# Side-chain choices in a minibinder for the small subunit of acetolactate synthase 2

Target sequence, from Gammaproteobacteria: MAHYQLTIKANKRPETLERILRVIRHRGFEVKSLNVEENDTVFDLKLTLTSQRPLSLLTHQLDKLFDVIEIN

Starting minibinder, 91 residues: PPTRFEAEAGGLTFDIPVRVVREENGPRAVFTLRVRDEDDGSEVVVTVRARVSRAADTFRQILRQFLGDRGAEIEEIARRFEAAVEERLAQ

This is the structural model for those sequences.
Amino acid sequence: MAHYQLTIKANKRPETLERILRVIRHRGFEVKSLNVEENDTVFDLKLTLTSQRPLSLLTHQLDKLFDVIEIN
Amino acid sequence: PPTRFEAEAGGLTFDIPVRVVREENGPRAVFTLRVRDEDDGSEVVVTVRARVSRAADTFRQILRQFLGDRGAEIEEIARRFEAAVEERLAQ
Repeated sequence: MAHYQLTIKANKRPETLERILRVIRHRGFEVKSLNVEENDTVFDLKLTLTSQRPLSLLTHQLDKLFDVIEIN
Repeated sequence: PPTRFEAEAGGLTFDIPVRVVREENGPRAVFTLRVRDEDDGSEVVVTVRARVSRAADTFRQILRQFLGDRGAEIEEIARRFEAAVEERLAQ
């Protein structure tokens, strides 16, 4: 079991948070904490995750989402 | 000081403190959803800082992740959230 921290910057559309969180779960990652900052232009997300899978599996899939601007 | 409320739905318990912070660009809702699974005791903590005008939509997006298609329960909890925000704005 590994513990990860991930920062995501994303466009603010009605389904953005749901879609990001759904991808995380679908790829076998569990969200333990989420910090959301909504501002004029974006959502800034900070997540802690657990999984038995490598993080790159998740970040490759998140990069494919249209609304995801940046992942660190 | 937050206005705090608790809710239960879908086998989960929610503990939700809500504050409003006044900033140069307008008021911000600052709130937490502490979500505990009643079956296994696991907990997820979501913290949010959002403009008051966007807070309810942001809250609903997060709540849908936990409650899915339980729309009536989502709207009831969101109504309580909105009341908490309005209470803090009046302070």

## The site

The target offers a beta-strand edge beside a helix. The binder's fourth strand pairs with that edge, its Val45, Thr47 and Arg49 forming a ladder of backbone hydrogen bonds to target Lys32, Leu34, Val36 and Glu38. Between the rungs, binder Val46, Val48 and Ala50 pack against the target, and at the end of the ladder binder Arg51 meets two acidic side chains. The binder's first helix covers target Leu17, Glu18 and Leu21.

All structures here are predictions, and the designs are ranked by a computational score, not by experiment. Each trial changes two residues in the best design so far and is compared with that design. In the close-ups, old side chains are gray, new ones orange and target residues blue.

## Val46 to leucine, Gln61 to tyrosine

Binder Val46, which packed on target Leu34, became leucine. Gln61, which lay against target Leu17 and hydrogen-bonded to its backbone, became tyrosine. The design ranked far worse.

Leu46 kept its partner, while Tyr61 packed on target Pro14, Leu17 and Phe43 and bonded to the nearby backbone. However, the binder lost hydrogen bonds to target Lys32 and Asn35, and its Ile62 left target Leu17. Accommodating two larger residues may have disturbed the surrounding fit.

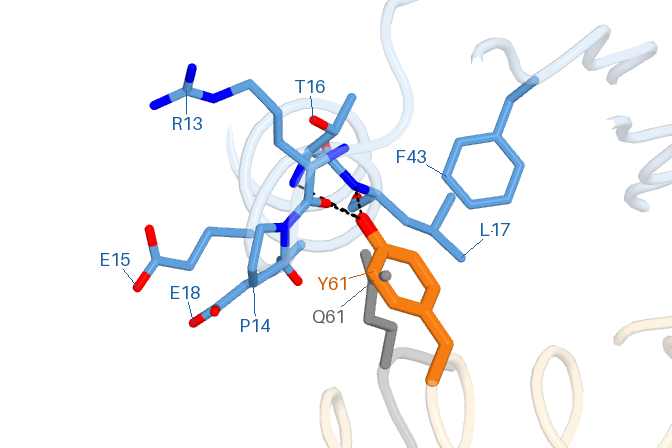
Glutamine and tyrosine at binder position 61, with target Arg13 through Glu18 and Phe43. Dashes in these pictures mark polar contacts in a single prediction; the text follows the consensus of the predictions, so the two can differ.

## Val45 to histidine, Thr58 to lysine

Histidine replaced binder Val45, whose backbone paired with target Lys32 and Leu34. Lysine replaced Thr58, which grazed target Leu17, Val36, Glu38 and Phe43. The variant ranked far worse.

No confident pose emerged. A long, charged side chain may fit poorly in the largely nonpolar surroundings of position 58, although the histidine could also contribute.

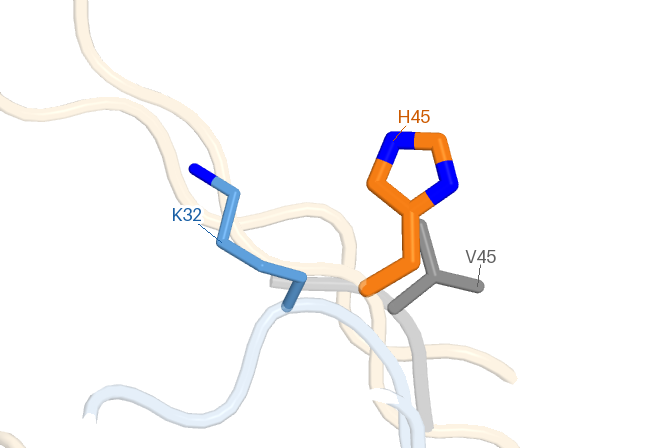
Valine and histidine at binder position 45, with target Lys32.

## Val46 to leucine, Arg49 to aspartate

Binder Val46, resting on target Leu34, again became leucine. Arg49, which paired with target Val36 and Glu38 and formed a salt bridge to Glu37, became aspartate. This ranked worse.

The strand slipped by two residues. Asp49 now paired with target Leu34 and Val36 and packed on Asn35, while Leu46 moved onto target Val31, Lys32 and Ser33. Repulsion between the aspartate and target Glu37 may have favored the new register.

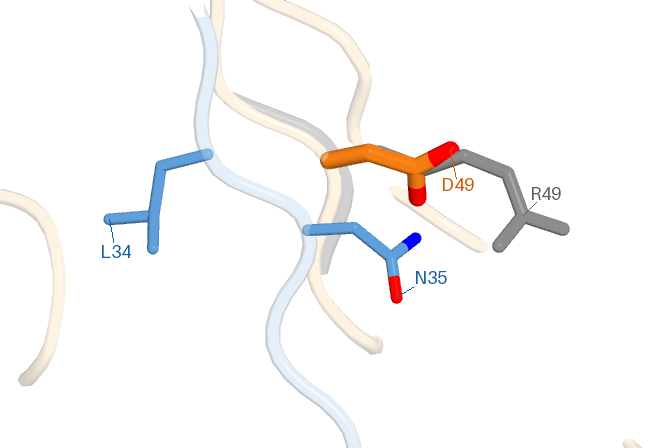
Arginine and aspartate at binder position 49, with target Leu34 and Asn35 and the old binder laid onto the new pose.

## Val46 to isoleucine, Arg49 to asparagine

Isoleucine took the place of binder Val46 against target Leu34, and asparagine replaced Arg49, the salt-bridge partner of target Glu37. The ranking was about the same, and the starting design was retained.

Ile46 preserved the packing, and Asn49 kept the backbone bonds without the salt bridge. Binder Arg28 and Gln65 gained bonds to the target backbone. The salt bridge thus appears dispensable here, and isoleucine, beta-branched like valine, probably suits the strand.

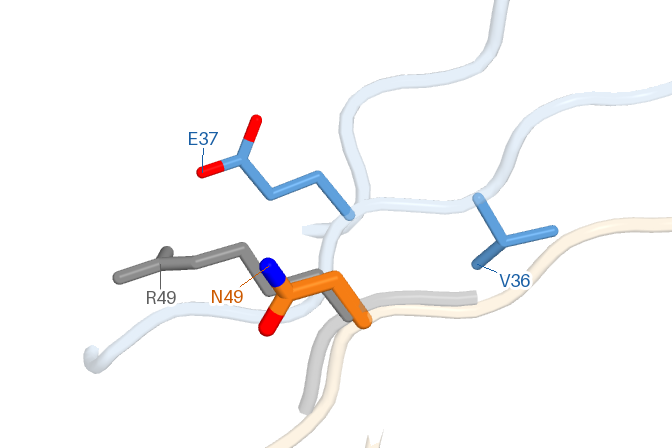
Arginine and asparagine at binder position 49, with target Val36 and Glu37.

## Val44 to leucine, Arg51 to glutamate

Binder Val44, scarcely touching target Val31 and Lys32, became leucine. Arg51, which formed salt bridges to target Glu38 and Asp40 despite lying near Lys12, became glutamate. The pair ranked worse.

Leu44 packed on target Val31 through Ser33, but Glu51 lost both bridges and brought a negative charge near target Asp40. The charge reversal plausibly outweighed both the added packing and a new bridge from binder Arg54 to target Glu38.

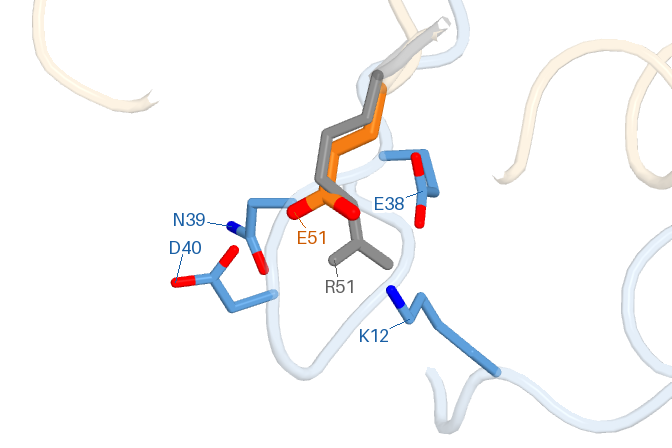
Arginine and glutamate at binder position 51, with target Lys12, Glu38, Asn39 and Asp40.

## Val48 to tyrosine, Arg49 to methionine

Tyrosine replaced binder Val48, which sat on target Val36, and methionine replaced Arg49, a rung of the ladder with a salt bridge to target Glu37. The result ranked far worse.

The prediction gave no confident pose. Since the arginine had already been replaced with little effect, the likelier cause is an aromatic ring too large for the space around position 48.

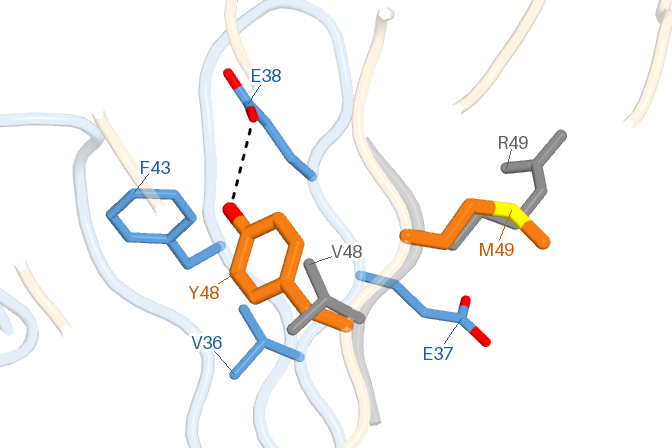
The changes to binder Tyr48 and Met49, with target Val36, Glu37, Glu38 and Phe43.

## Val44 to tyrosine, Arg51 to lysine

Binder Val44, at the fringe of target Val31 and Lys32, became tyrosine, and Arg51, bridging target Glu38 and Asp40, became lysine. The design ranked far worse.

Tyr44 hydrogen-bonded to target Glu30 and packed on it and Lys32. Lys51 retained the backbone bond to target Glu38 but formed a salt bridge only with Asp40. Arginine's broad guanidinium group may span two carboxylates better than lysine's amine, though the contacts hardly explain so large a fall.

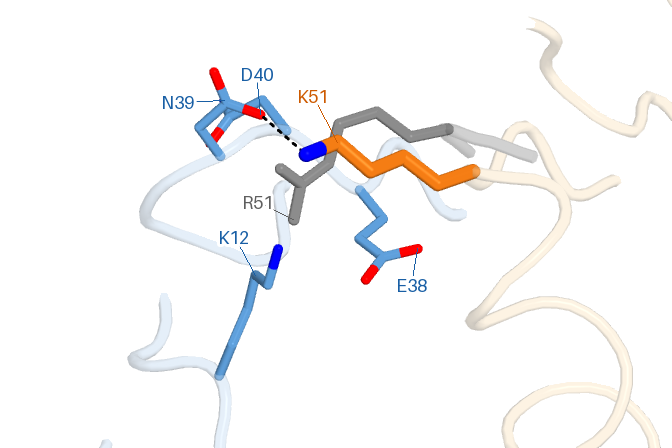
Arginine and lysine at binder position 51, with target Lys12, Glu38, Asn39 and Asp40.

## Val48 and Arg49 to leucine

Leucines replaced binder Val48, packed on target Val36, and Arg49, charge-paired with target Glu37. This ranked far worse.

Leu48 still met target Val36, and Leu49 kept the backbone bonds while packing on target Glu37. Apart from the salt bridge, only the packing of binder Arg64 on target Glu18 disappeared. These small changes leave the drop largely unexplained; leucine's different shape and weaker strand preference may matter at position 48.

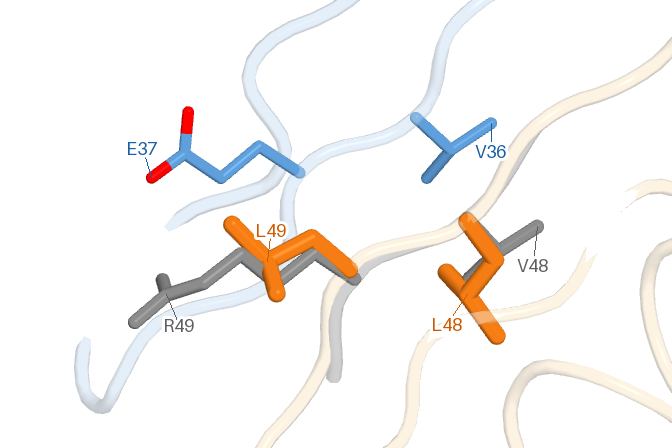
The changes to binder Leu48 and Leu49, with target Val36 and Glu37.

## Ala50 to proline, Thr58 to arginine

Binder Ala50, lying against target Glu38, became proline. Thr58, lightly touching target Leu17, Val36, Glu38 and Phe43, became arginine. The variant ranked far worse.

There was no confident pose, and either edit could be responsible. Proline lacks an amide hydrogen and tends to distort strands, while arginine needs much more room than threonine.

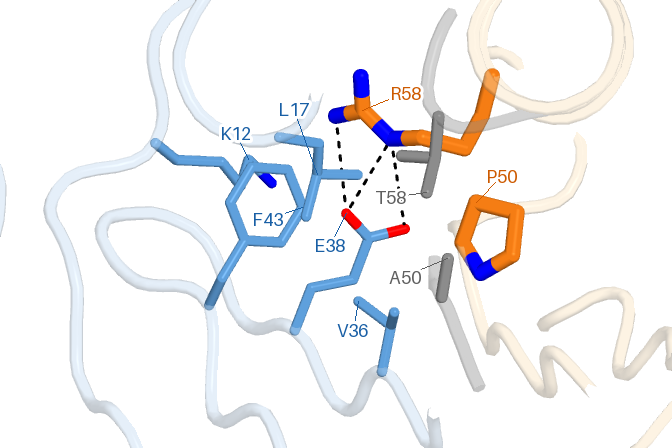
The changes to binder Pro50 and Arg58, with target Lys12, Leu17, Val36, Glu38 and Phe43.

## Ala50 to lysine, Ile62 to leucine

Lysine replaced binder Ala50 beside target Glu38, and leucine replaced Ile62, which packed on target Leu17. The design ranked far worse.

It could not be placed confidently. Lysine beside glutamate looks complementary, but position 50 may have room for little more than a methyl group. An effect of the reshaped side chain at 62 cannot be excluded.

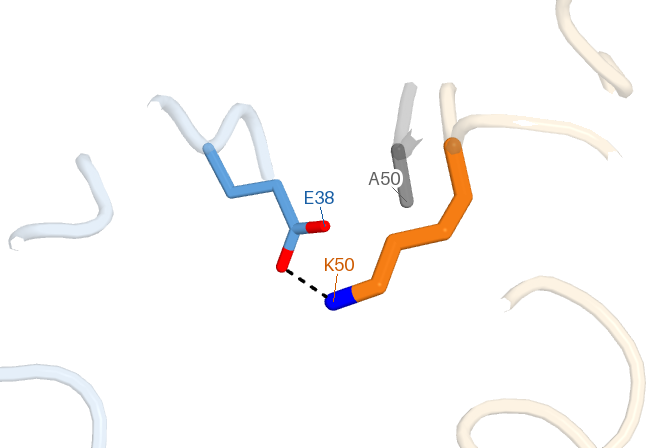
Alanine and lysine at binder position 50, with target Glu38.

## Val44 to alanine, Val45 to aspartate

Binder Val44, barely reaching target Val31 and Lys32, was shortened to alanine. Val45, paired with target Lys32 and Leu34, became aspartate. This ranked worse.

Both positions kept their contacts, but binder Thr47 lost its hydrogen bond to target Asn35. Alanine and aspartate favor strands less than valine does, so the pairing edge may have become less well ordered.

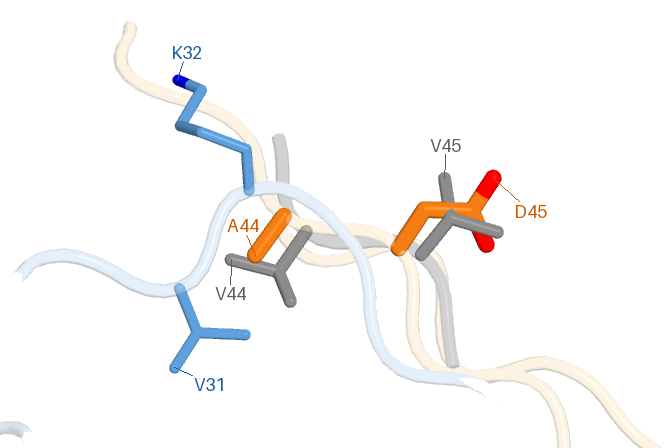
The changes to binder Ala44 and Asp45, with target Val31 and Lys32.

## Val46 to leucine, Ala50 to arginine

Binder Val46 and Ala50, which packed on target Leu34 and Glu38 respectively, became leucine and arginine. The pair ranked far worse.

No confident pose was found. Crowding at position 50 would fit the earlier lysine result, but every design carrying Leu46 also fell in rank, so the cause may be shared.

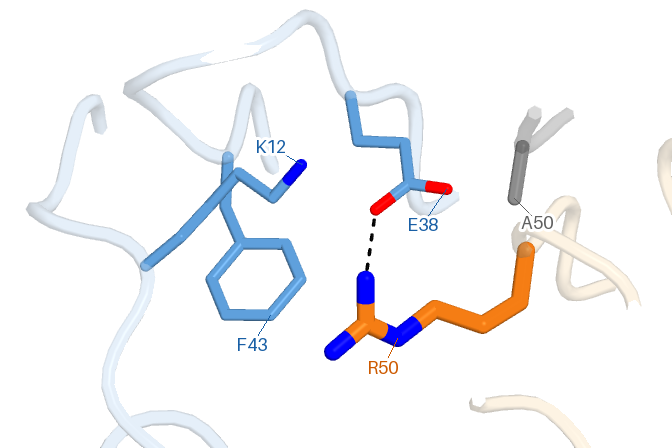
Alanine and arginine at binder position 50, with target Lys12, Glu38 and Phe43.

## Thr47 to glutamine, Arg64 to tryptophan

Glutamine replaced binder Thr47, which paired with target Leu34 and Val36 and hydrogen-bonded to Asn35. Tryptophan replaced Arg64, which packed on target Glu18 and formed a salt bridge with it. The result ranked worse.

Gln47 kept only the backbone bonds, and Trp64 only the packing. Each edit removed a polar interaction, and either loss could account for the decline.

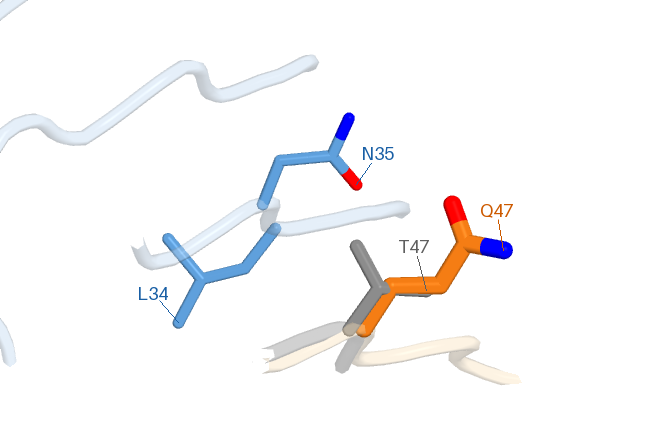
Threonine and glutamine at binder position 47, with target Leu34 and Asn35.

## Glu43 to tryptophan, Ala50 to lysine

Binder Glu43, which just brushed target Lys32, became tryptophan, and Ala50, against target Glu38, became lysine. The design ranked far worse.

It had no confident pose. Four replacements of Ala50, each with a different companion edit, had now ended this way. None isolates the position, but together they suggest that it needs a small residue compatible with a strand.

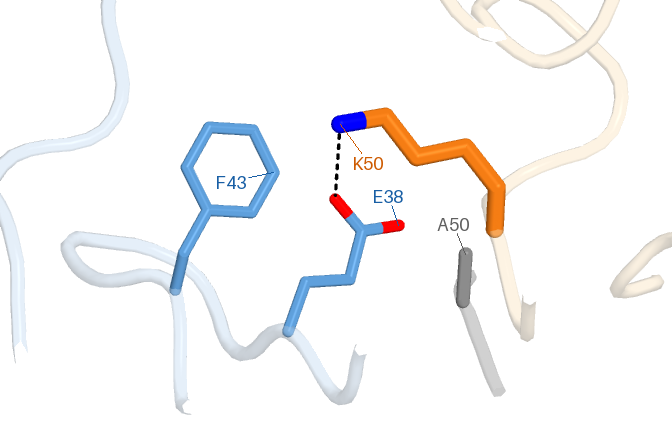
Alanine and lysine at binder position 50, with target Glu38 and Phe43.

## Val45 to leucine, Thr47 to asparagine

Binder Val45, paired with target Lys32 and Leu34, became leucine. Thr47, paired with target Leu34 and Val36 and bonded to Asn35, became asparagine. The variant ranked better and became the running best.

All those hydrogen bonds survived. In the binder helix, Gln61 gained packing on target Phe43, and Arg64 traded packing on target Glu18 for a bond to the Pro14 backbone. Asparagine may match target Asn35 better than the longer glutamine did, but the unchanged strand contacts do not explain the rise, and neither edit can be credited alone.

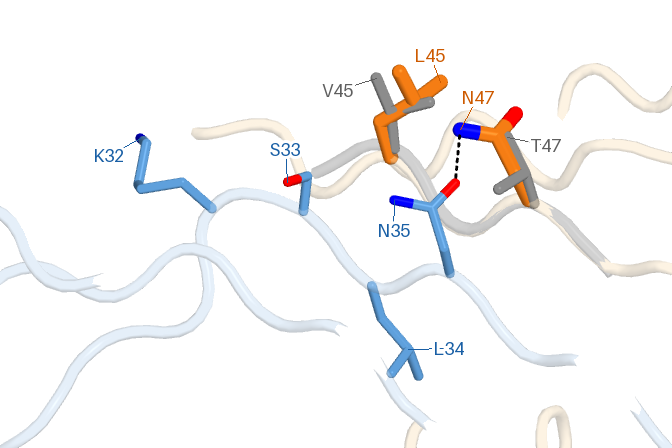
The changes to binder Leu45 and Asn47, with target Lys32 through Asn35.

## Val46 to methionine, Arg51 to tryptophan

Methionine replaced binder Val46 on target Leu34, and tryptophan replaced Arg51, the partner of target Glu38 and Asp40. This ranked worse.

Met46 reached target Val31 as well as Leu34. Trp51 packed on target Glu38 and kept the backbone bond, but could form neither salt bridge, and binder Gln61 lost packing on target Pro14 and Leu17. As with glutamate and lysine at position 51, giving up the double bridge is a plausible cost.

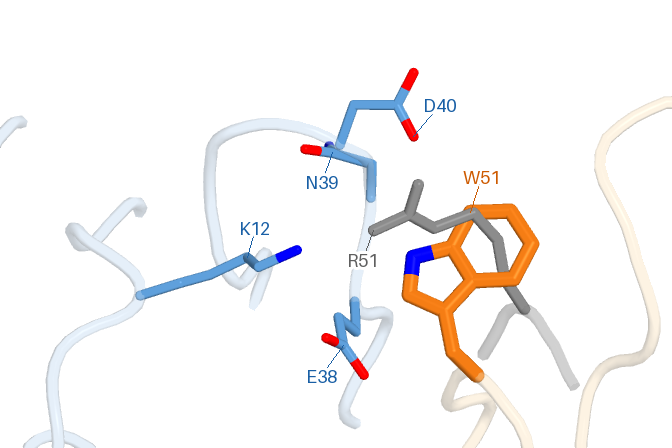
Arginine and tryptophan at binder position 51, with target Lys12, Glu38, Asn39 and Asp40.

## Gln61 and Gln65 to tyrosine

Tyrosines replaced binder Gln61, by now packed on target Pro14, Leu17 and Phe43, and Gln65, which touched target Leu21. The design ranked better and took the lead.

Tyr61 kept the packing and bonded to the backbone of target Pro14, a contact binder Arg64 gave up. Tyr65 covered target Leu21 and Arg25, with a backbone hydrogen bond to the latter. An aromatic ring suits both leucine and the long arginine side chain, so this wider coverage may explain the rise, particularly as Tyr61 had earlier appeared in a low-ranking pair.

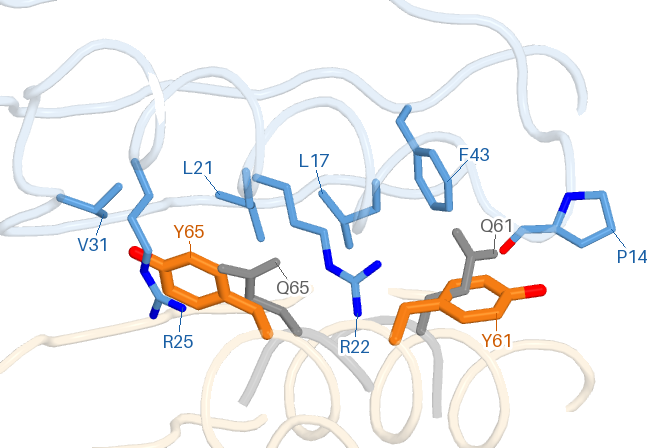
The changes to binder Tyr61 and Tyr65, with target Pro14, Leu17, Leu21, Arg22, Arg25, Val31 and Phe43.

## Leu45 to methionine, Tyr61 to glutamine

Binder Leu45, paired with target Lys32 and Leu34, became methionine. Tyr61, bonded to target Pro14 and packed on it, Leu17 and Phe43, returned to glutamine. The result ranked better.

Met45 preserved the pairing. Gln61 packed on target Glu15, Leu17 and Glu18 and hydrogen-bonded to the backbone of Thr16, Leu17 and Glu18, while binder Ala50 ceased to pack on target Glu38. A side-chain amide can satisfy exposed backbone groups at the start of a helix, which may explain the improvement, although methionine's share is unknown.

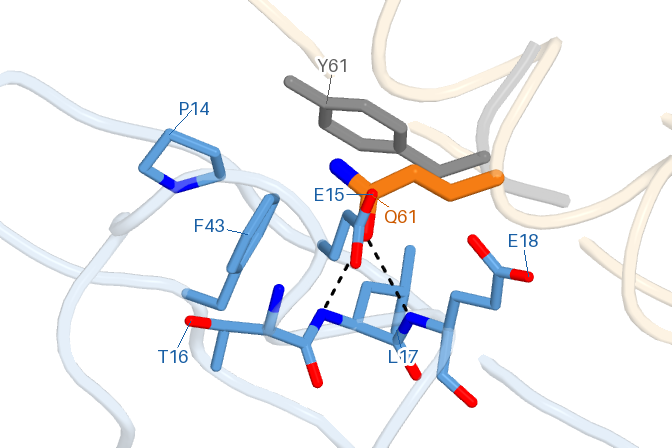
Tyrosine and glutamine at binder position 61, with target Pro14 through Glu18 and Phe43.

## The final design

The last variant was the overall best, ranking far above the start with a confidently predicted interface. It differs from the starting binder at Met45, Asn47 and Tyr65.

Final sequence: PPTRFEAEAGGLTFDIPVRVVREENGPRAVFTLRVRDEDDGSEVMVNVRARVSRAADTFRQILRYFLGDRGAEIEEIARRFEAAVEERLAQ

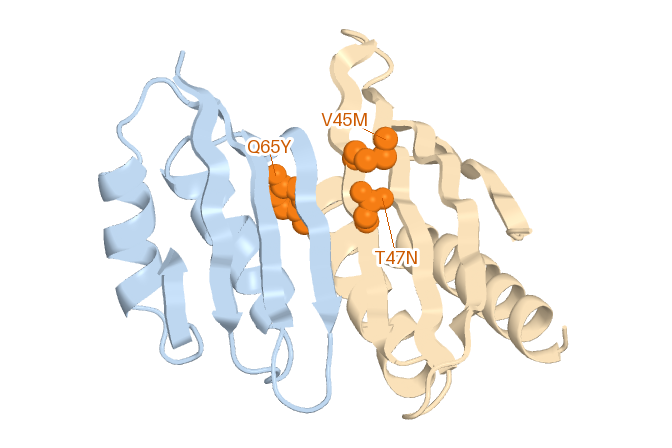
The whole final complex, with the target pale blue, the binder pale orange and side chains that differ from the start as orange spheres.

## What this target wants from a binder

The predictions favor a strand held in register along target Lys32 to Glu38 by the backbone of binder positions 45, 47 and 49. Their side chains have some freedom. Methionine or leucine served at 45, and asparagine or threonine at 47 reached target Asn35. The best design kept arginine at 49, though asparagine was tolerated.

The intervening binder positions appear to need compact residues: valine or isoleucine at 46, valine at 48 and alanine at 50. Arginine is favored at 51, where no other residue tried formed salt bridges to both target Glu38 and Asp40.

On the binder helix, the favored set is Gln61 for the first turn of the target helix, Ile62 for target Leu17, Arg64 for target Glu18, and Tyr65 for target Leu21 and Arg25. Because all edits came in pairs, these individual preferences remain inferences. With that caution, the rankings argue against bulk at binder positions 48 and 50, proline in the pairing strand, leucine at 46, long basic residues at 58, and acidic residues at 45, 49 or 51.